Mutating an antibody interface against a bacterial translational repressor

The target was a cytotoxic translational repressor of a toxin-antitoxin stability system from Pseudomonadota, and the binder was an antibody Fv.

Target sequence: MTWTVILTGRAYKQLKKLPTTIQDLADAAIHDLEAAGPKPMGWDVRKTGDDEYRLRLTYRYRMRYRVVGGQLQIEVFYLGHRKDAYR

Starting design: VH: QVQLPESGPRLVKPSETLSLTCSVSGESISNLKARWTWIRQHPGKGLEWIGNIKDPGSAYYSPSLKTRLTISIDTSKNQFYLRLNSATAADTAVYYCARLAWIYEGGQYPAAALDVWGQGTTVTVSS VL: DIVMTQSPLSLPVTPGEPASISCRSSQSLVDSAGLIYLDWYLQKPGQSPQLLIYLGSIRFSGVPDRFSGSGSGTYFTLKISRVEAEDVGVYYCMQNLQSTLTFGQGTKVEIK

The two are predicted to dock like this:
């Protein structure tokens, strides 16, 4: 059971601007999303809407994503500061 | 519980390759929330970061050593390695392996830090 | 590379008195989210280094509360409110904002 995780162009650019340690943590989260789907164990995840989720990377950084096309696809559309996550 | 013993030859001749092994016990080296790090300390001097690696992923190297330096992982042995080509006397140092890992302590702000260190191994580069 | 500069390099202390060590970075260690990528390490005589403080001010598990870190931007301070004999050793600041990590030169704290 393997999920396909893609990043939007915006989320990819956001990822590459993060400090290396945050990029490493985001990579770990993406790997766990691929293995377990939208609610991987060991992460602070909240459902934020129909098929939308928010994962806490640190106190200050968030990853937002949605389930796309029913199942087995996750689109990460935001990586950044919690304050900017809904702009 | 995690331990990082360093091993390898204590004497290296100039121009030869300095090769060290760090054996990781107590967790898998394939921990994506960690980077496996080499640090050295010259006699009477301070700490110098050499580089790190994660699996899967890539290595980062100190710019001053990059042209001579390779860090690699063998996941089947749960080990990572340091190779420093063309050794000179300036490479004489105590070499540490360390874990750069995400930690959660006392507060609610997890962060990456060098939280576990090996006990160090002295390498002398001399004729 | 970010250059880390410590002051003083040598700090003789009397037990019971306060001590202060500073660290300057050649560029800001604060990211756009306000996180401070500055750690402090202590290397006691004959031992491997150990983590004291991370994120500029957060004490690692088991570190006594007489140790405190502060600062932001490019200037950081480690304070020991009342020095004990076990606090001798070399203190290092380190940045991990970038993929290349760098240490300060170290501050040797020793009992008079």
């Amino acid at each position: 059971m393997t999920w396909t995780v893609i990043l939007t162009g915006r989320a990819y650019k956001q990822l590459k601007k993060l400090p290396t340690t945050i990029q490493d943590l985001a990579d770990a989260a993406i790997h766990d999303l691929e293995a377990a789907g939208p609610k991987p164990m060991g992460w602070d995840v909240r459902k934020t809407g129909d098929d939308e989720y928010r994962l806490r990377l640190t106190y200050r950084y968030r990853m937002r994503y949605r389930v796309v096309g029913g199942q087995l696809q996750i689109e990460v559309f935001y990586l950044g500061h919690r304050k900017d996550a809904y702009r | 519980q995690v331990q990082l013993p360093e091993s390898g030859p204590r004497l290296v001749k100039p121009s030869e390759t300095l090769s060290l092994t760090c054996s990781v016990s107590g967790e898998s080296i394939s921990n994506l929330k960690a980077r496996w790090t080499w640090i050295r300390q010259h006699p009477g001097k301070g700490l110098e970061w050499i580089g790190n690696i994660k699996d899967p992923g890539s290595a980062y190297y100190s710019p001053s050593l990059k042209t001579r330096l390779t860090i690699s992982i063998d996941t089947s042995k749960n080990q990572f390695y340091l190779r420093l080509n063309s050794a000179t006397a300036a490479d004489t140092a105590v070499y540490y392996c360390a874990r750069l890992a995400w930690i959660y302590e006392g507060g609610q702000y997890p962060a990456a830090a060098l939280d576990v260190w090996g006990q160090g191994t002295t390498v002398t580069v001399s004729s | 590379d970010i250059v880390m500069t410590q002051s003083p390099l040598s700090l003789p202390v009397t037990p019971g008195e306060p001590a202060s060590i500073s660290c300057r970075s050649s560029q800001s260690l604060v990211d756009s989210a306000g996180l401070i990528y500055l750690d402090w390490y202590l290397q006691k005589p004959g031992q491997s280094p150990q983590l004291l403080i991370y994120l500029g001010s957060i004490r690692f598990s088991g570190v006594p509360d007489r140790f405190s870190g502060s600062g932001s931007g490019t200037y950081f301070t480690l304070k020991i409110s009342r020095v004990e004999a076990e606090d001798v050793g070399v203190y290092y600041c380190m940045q991990n904002l970038q993929s290349t990590l760098t240490f300060g030169q170290g501050t040797k704290v020793e009992i008079k």

The site centred on a helical stretch following target Pro19, with nonpolar Ile22, Leu25 and Ala28 among acidic Asp24, Asp27 and Asp32. Trp43, His81 and the segment from Arg56 to Tyr61 also contributed. Antibody residues are labelled heavy or light, and numbering is sequential along each chain. All structures and binding outcomes were computational estimates, and none was measured. Each mutant was built on and compared with the working design, the best obtained up to that point.

1. For this binder, light A33D with light Y37D was predicted to hinder binding. Light Ala33 had hydrogen-bonded through its backbone to target Arg60 and His81, while light Tyr37 had rested on target Pro19. The mutant could not be placed reliably, but a carboxylate was plausibly a poor substitute for a ring against proline. The starting design was retained.

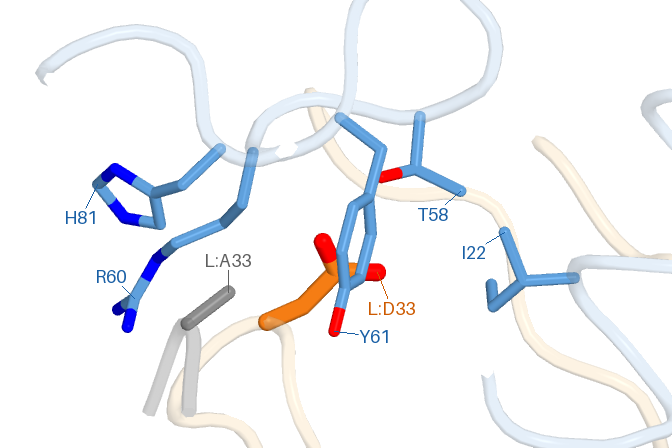
Light A33D is overlaid on the earlier pose, with the old side chain gray, the new one orange, and target residues including Arg60, Tyr61 and His81 blue. Throughout, dashed lines are the polar contacts of just the one model drawn; the text counts only contacts that most of the models share.

2. The change was heavy K33D with light A33F, and the modelled hold on the target was looser. Heavy Lys33 had lain against target Leu25 and Trp43, and light Ala33 against target Arg60, Tyr61 and His81. The new geometry was uncertain; aspartate may have suited the nonpolar patch poorly, or phenylalanine may have been too bulky. Neither was kept.

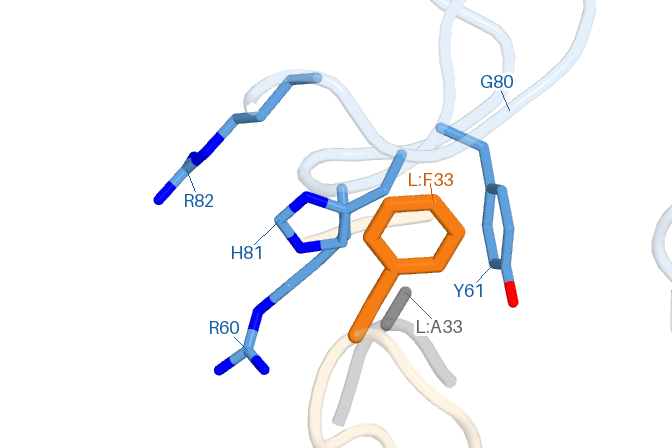
Light A33F is overlaid on the earlier pose near target Arg60, Tyr61 and His81.

3. The mutant carrying heavy L32F and heavy K33R was expected to bind on par with the working design, which stayed unchanged. Phenylalanine preserved the leucine's contacts with target Ala28 and His31. Arginine kept target Trp43 but exchanged Leu25 for a salt bridge to Asp32. Elsewhere, heavy Gln108 reached target Arg56 and heavy Lys54 lost its packing against target Asp24, so gains and losses apparently cancelled.

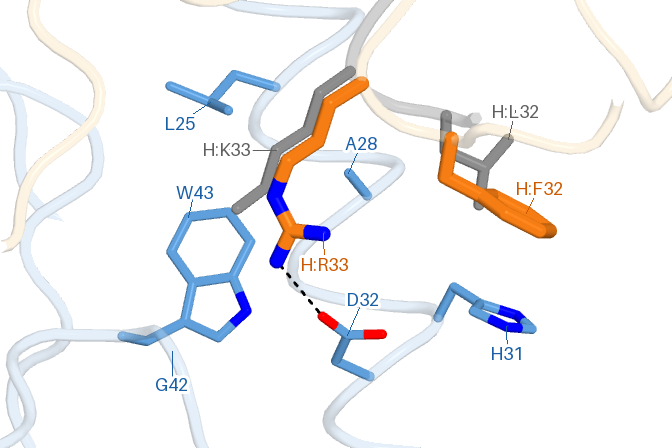
Heavy L32F and K33R are shown with target Leu25, Ala28, His31, Asp32 and Trp43.

4. The net result of heavy Y109G with light Y37R was poorer predicted binding, and the pair was dropped. Heavy Tyr109 had made no lasting contact, whereas light Tyr37 had covered target Pro19. No dependable structure emerged, but arginine may have fitted the proline less well, or glycine may have loosened CDR-H3.

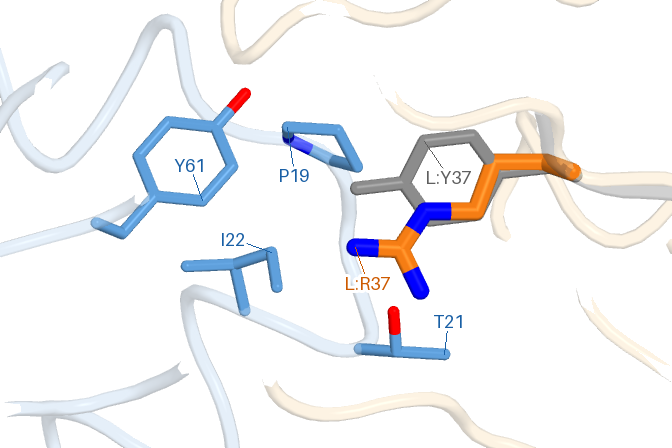
Light Y37R is overlaid on the earlier pose near target Pro19, Thr21, Ile22 and Tyr61.

5. When heavy R35L and light L35M were tried, modelled binding dropped, and both were discarded. Heavy Arg35 had formed a salt bridge with target Asp24, and light Leu35 had leaned on target Arg60 and Tyr61. The new contacts were unresolved, though leucine's inability to pair with a carboxylate offered a likely explanation.

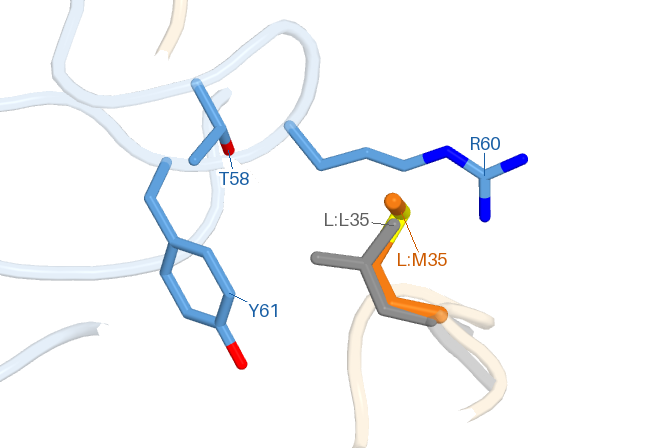
Light L35M is overlaid on the earlier pose near target Thr58, Arg60 and Tyr61.

6. Were heavy L32Y and heavy Y109R adopted, the target was predicted to be held more weakly. Heavy Leu32 had touched target Ala28 and His31, while heavy Tyr109 had lacked a steady partner. With the mutant's placement in doubt, the contacts did not explain the decline, and the working design stood.

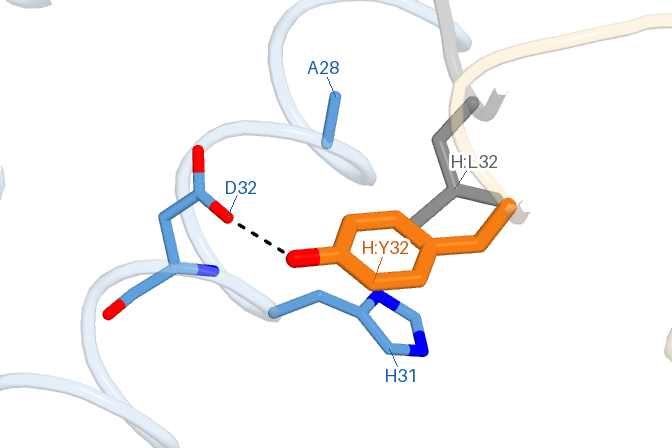
Heavy L32Y is shown with target Ala28, His31 and Asp32.

7. For this binder, heavy Y109F with light L35D was predicted to help binding. Unlike the unengaged tyrosine, heavy Phe109 settled against target Leu25 and Trp43, perhaps because a ring without a hydroxyl was easier to bury. Light Asp35 kept the leucine's contact with target Arg60 and added a salt bridge to it, although both it and light Asp31 stopped packing against target Tyr61. Either mutation could have supplied the gain, and both entered the working design.

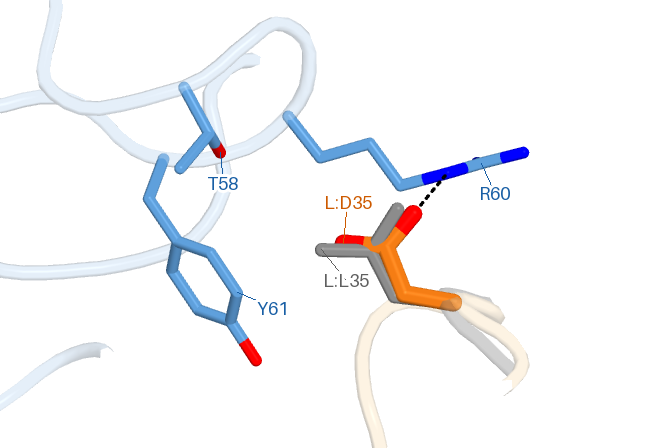
Light L35D is shown with target Thr58, Arg60 and Tyr61.

8. The change was heavy A34Y with heavy Q108Y, and the computed hold was far looser. Heavy Ala34 had made no stable contact, but heavy Gln108 had hydrogen-bonded to the backbone of target Tyr59. The complex could not be modelled with confidence; the large rings may have crowded the loops or cost that bond. Both were rejected.

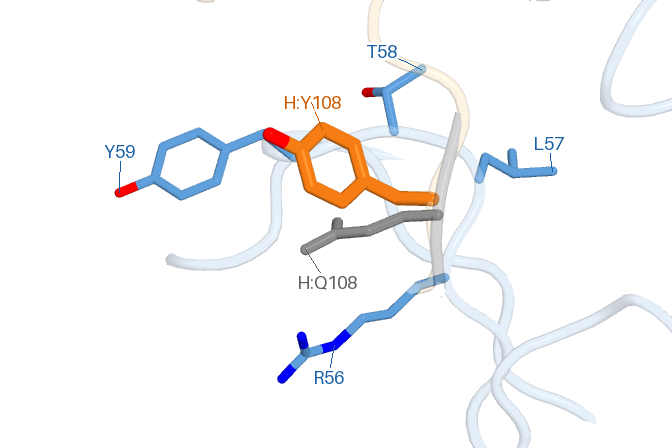
Heavy Q108Y is shown with target Arg56, Leu57, Thr58 and Tyr59.

9. The mutant carrying heavy R35M and heavy W102F was expected to bind far more weakly than the working design, and was set aside. Heavy Trp102 had spanned target Thr21, Ile22, Leu25 and Thr58, hydrogen-bonding to the Thr21 backbone. Although the new arrangement was unclear, phenylalanine lacked the indole NH and methionine lacked the charge that had paired heavy Arg35 with target Asp24. Either loss could have been responsible.

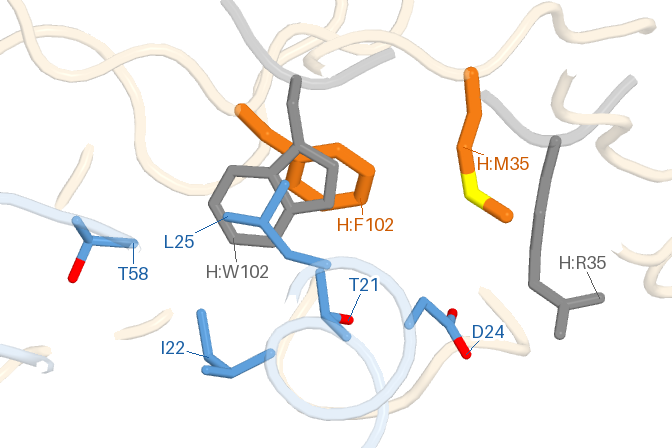
Heavy R35M and W102F are shown with target Thr21, Ile22, Asp24, Leu25 and Thr58.

10. The net result of heavy A34Q with heavy F109Y was poorer predicted binding, so neither was retained. Heavy position 34 still had no steady partner, the restored tyrosine lost the phenylalanine's contacts with target Leu25 and Trp43, and heavy Trp102 lost its hydrogen bond to target Thr21. This supported the inference that a hydroxyl was unwelcome on the nonpolar patch.

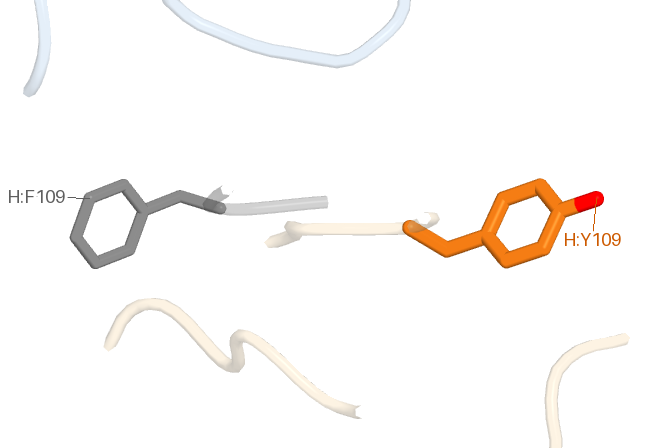
Heavy F109Y is shown with the earlier binder overlaid on the new pose and no target residue near enough to draw.

11. When light D35K and light S99G were tried, modelled binding dropped steeply, and the working design was kept. Light Asp35 had paired with target Arg60, and light Ser99 had touched target Thr20. No trustworthy pose resulted, but lysine may have repelled the arginine, and glycine may have made CDR-L3 more mobile.

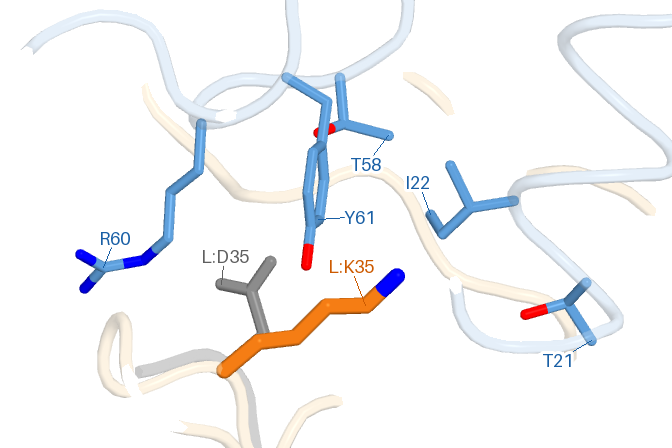
Light D35K is overlaid on the earlier pose near target Thr58, Arg60 and Tyr61.

12. Were heavy F109W and light Y37F adopted, the target was predicted to be held about equally tightly. Heavy Trp109 still met target Leu25 and Trp43, and light Phe37 still met target Pro19. This suggested room for a larger ring at the former position and little need for a hydroxyl at the latter. Neither was carried forward.

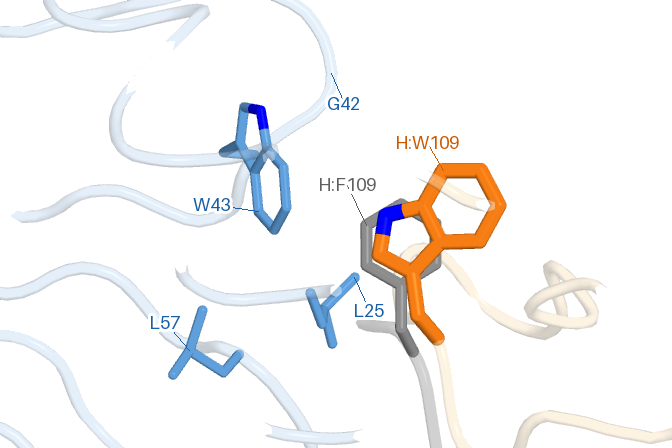
Heavy F109W is shown with target Leu25, Gly42, Trp43 and Leu57.

13. For this binder, heavy A112N with light Y37W was predicted to hinder binding severely. Heavy Ala112 had sat against target Thr21, and light Tyr37 against nearby target Pro19. Both replacements were larger and may have overfilled the space at the start of the helix, though no reliable structure confirmed this. The pair was discarded.

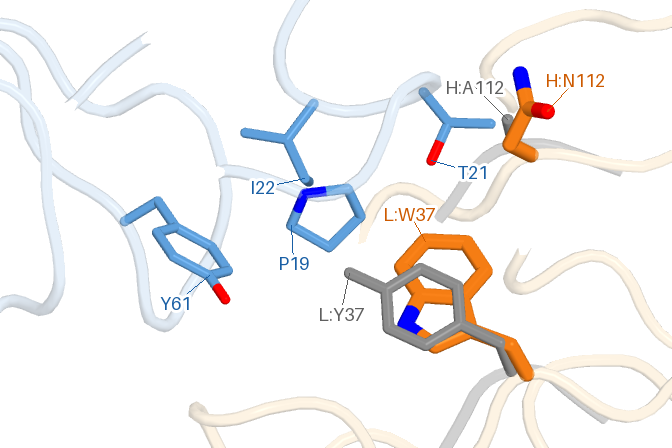
Light Y37W and heavy A112N are shown with target Pro19, Thr21, Ile22 and Tyr61.

14. The change was heavy K33Y with light D35V, and the modelled hold was neither clearly tighter nor looser. Tyrosine retained the lysine's contacts with target Leu25, Ala28 and Trp43 and added a hydrogen bond to Asp32, while valine touched target Arg60 without the salt bridge. Heavy Tyr104 and Gly107 gained hydrogen bonds to the backbones of target Gly42 and Asp44, respectively, but heavy Lys54 lost its salt bridges and heavy Trp102 its hydrogen bond. These shifts seemingly balanced, and the working design remained.

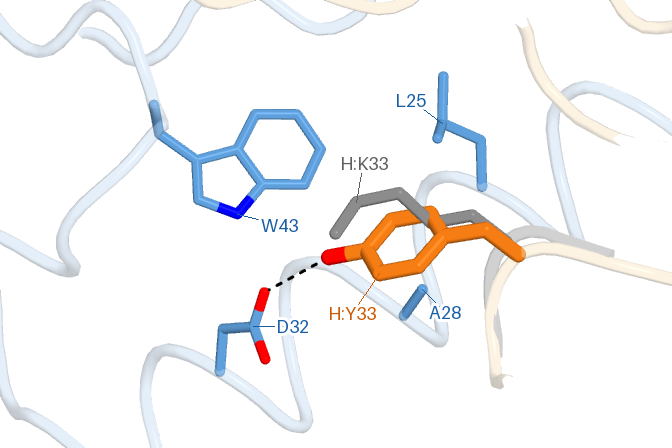
Heavy K33Y is shown with target Leu25, Ala28, Asp32 and Trp43.

15. The mutant carrying heavy G57R and heavy P110V was expected to bind far more strongly, and became the working design. Heavy Gly57 had made no persistent contact, heavy Pro110 had only grazed target Thr58, and neither replacement engaged the target steadily. The contacts therefore did not explain the gain. Replacing glycine and proline may have altered the conformations preferred by CDR-H2 and CDR-H3.

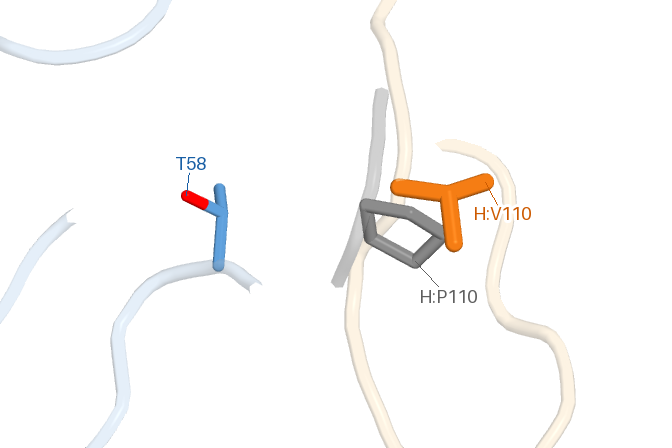
Heavy P110V is shown with target Thr58.

16. The net result of heavy A112P with light Y37N was much poorer predicted binding, and both were dropped. Proline maintained the alanine's contact with target Thr21, but asparagine lost the tyrosine's contact with target Pro19. Light Asp31 also lost its contact with that residue and its hydrogen bond to target Tyr61, and light Ala33 its bond to target His81. The aromatic ring may thus have helped seat CDR-L1 as a whole.

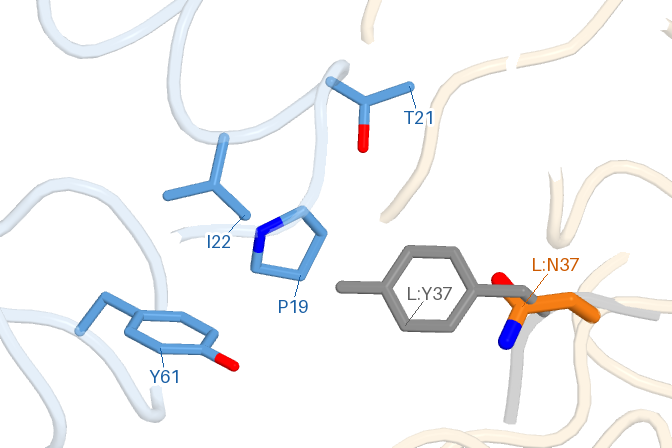
Light Y37N is shown with target Pro19, Thr21, Ile22 and Tyr61.

17. When heavy K54Y and heavy A112N were tried, modelled binding fell sharply, so neither was kept. The salt bridges from heavy Lys54 to target Asp24 and Asp27 gave way to a hydrogen bond from tyrosine to Asp27. Heavy Asn112 still touched target Thr21, while heavy Lys33 slipped off target Leu25. Lost charge pairing may have contributed, but mutant 14 had lost the same bridges without a clear net cost, and the asparagine remained suspect too.

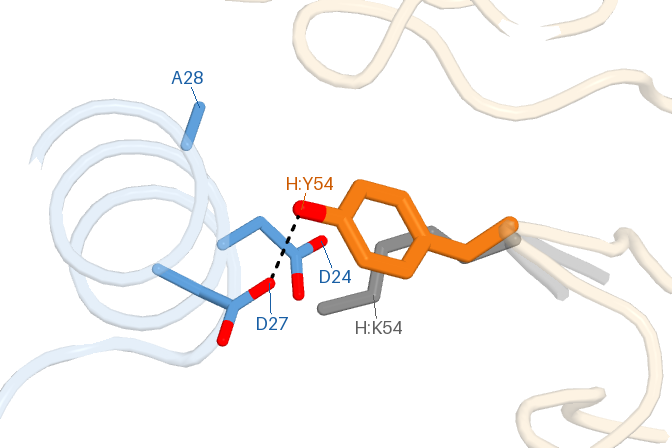
Heavy K54Y is shown with target Asp24, Asp27 and Ala28.

The best design overall was mutant 15, which carried heavy G57R, Y109F and P110V together with light L35D. Its interface was modelled with confidence, and its predicted binding was far stronger than that of the starting design.

Final design: VH: QVQLPESGPRLVKPSETLSLTCSVSGESISNLKARWTWIRQHPGKGLEWIGNIKDPRSAYYSPSLKTRLTISIDTSKNQFYLRLNSATAADTAVYYCARLAWIYEGGQFVAAALDVWGQGTTVTVSS VL: DIVMTQSPLSLPVTPGEPASISCRSSQSLVDSAGDIYLDWYLQKPGQSPQLLIYLGSIRFSGVPDRFSGSGSGTYFTLKISRVEAEDVGVYYCMQNLQSTLTFGQGTKVEIK

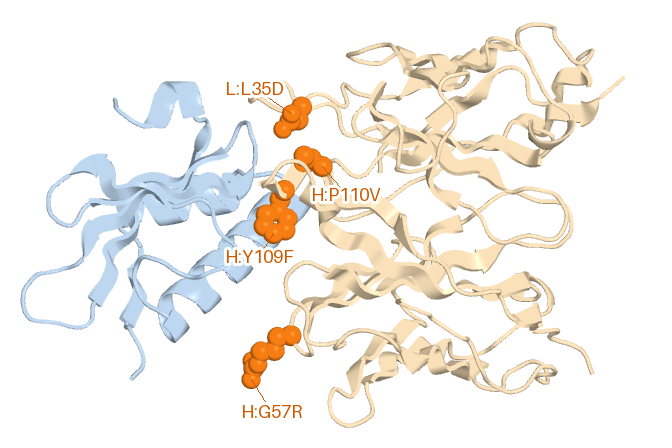
The final complex is shown with the target pale blue, the binder pale orange and the side chains that differ from the start as orange spheres.

Because mutations always came in pairs, preferences at individual positions remained inferences. The predictions favored aromatic side chains on the target's nonpolar surfaces: tryptophan at heavy 102 over Ile22 and Leu25, phenylalanine or tryptophan at heavy 109 against Leu25 and Trp43, and tyrosine or phenylalanine at light 37 on Pro19. Around these they favored complementary charges, with heavy Arg35 and Lys54 facing the acidic side of the target helix and light Asp35 facing target Arg60, although new contacts elsewhere could apparently offset some lost salt bridges. They also favored small residues at light 33 and heavy 112, glutamine at heavy 108 to bond with the target backbone, and the pairing of heavy Arg57 with Val110, whose benefit seemed indirect. They disfavored a positive charge opposite target Arg60, a neutral replacement for heavy Arg35, tyrosine at heavy 109, and charged, small polar or oversized side chains against target Pro19.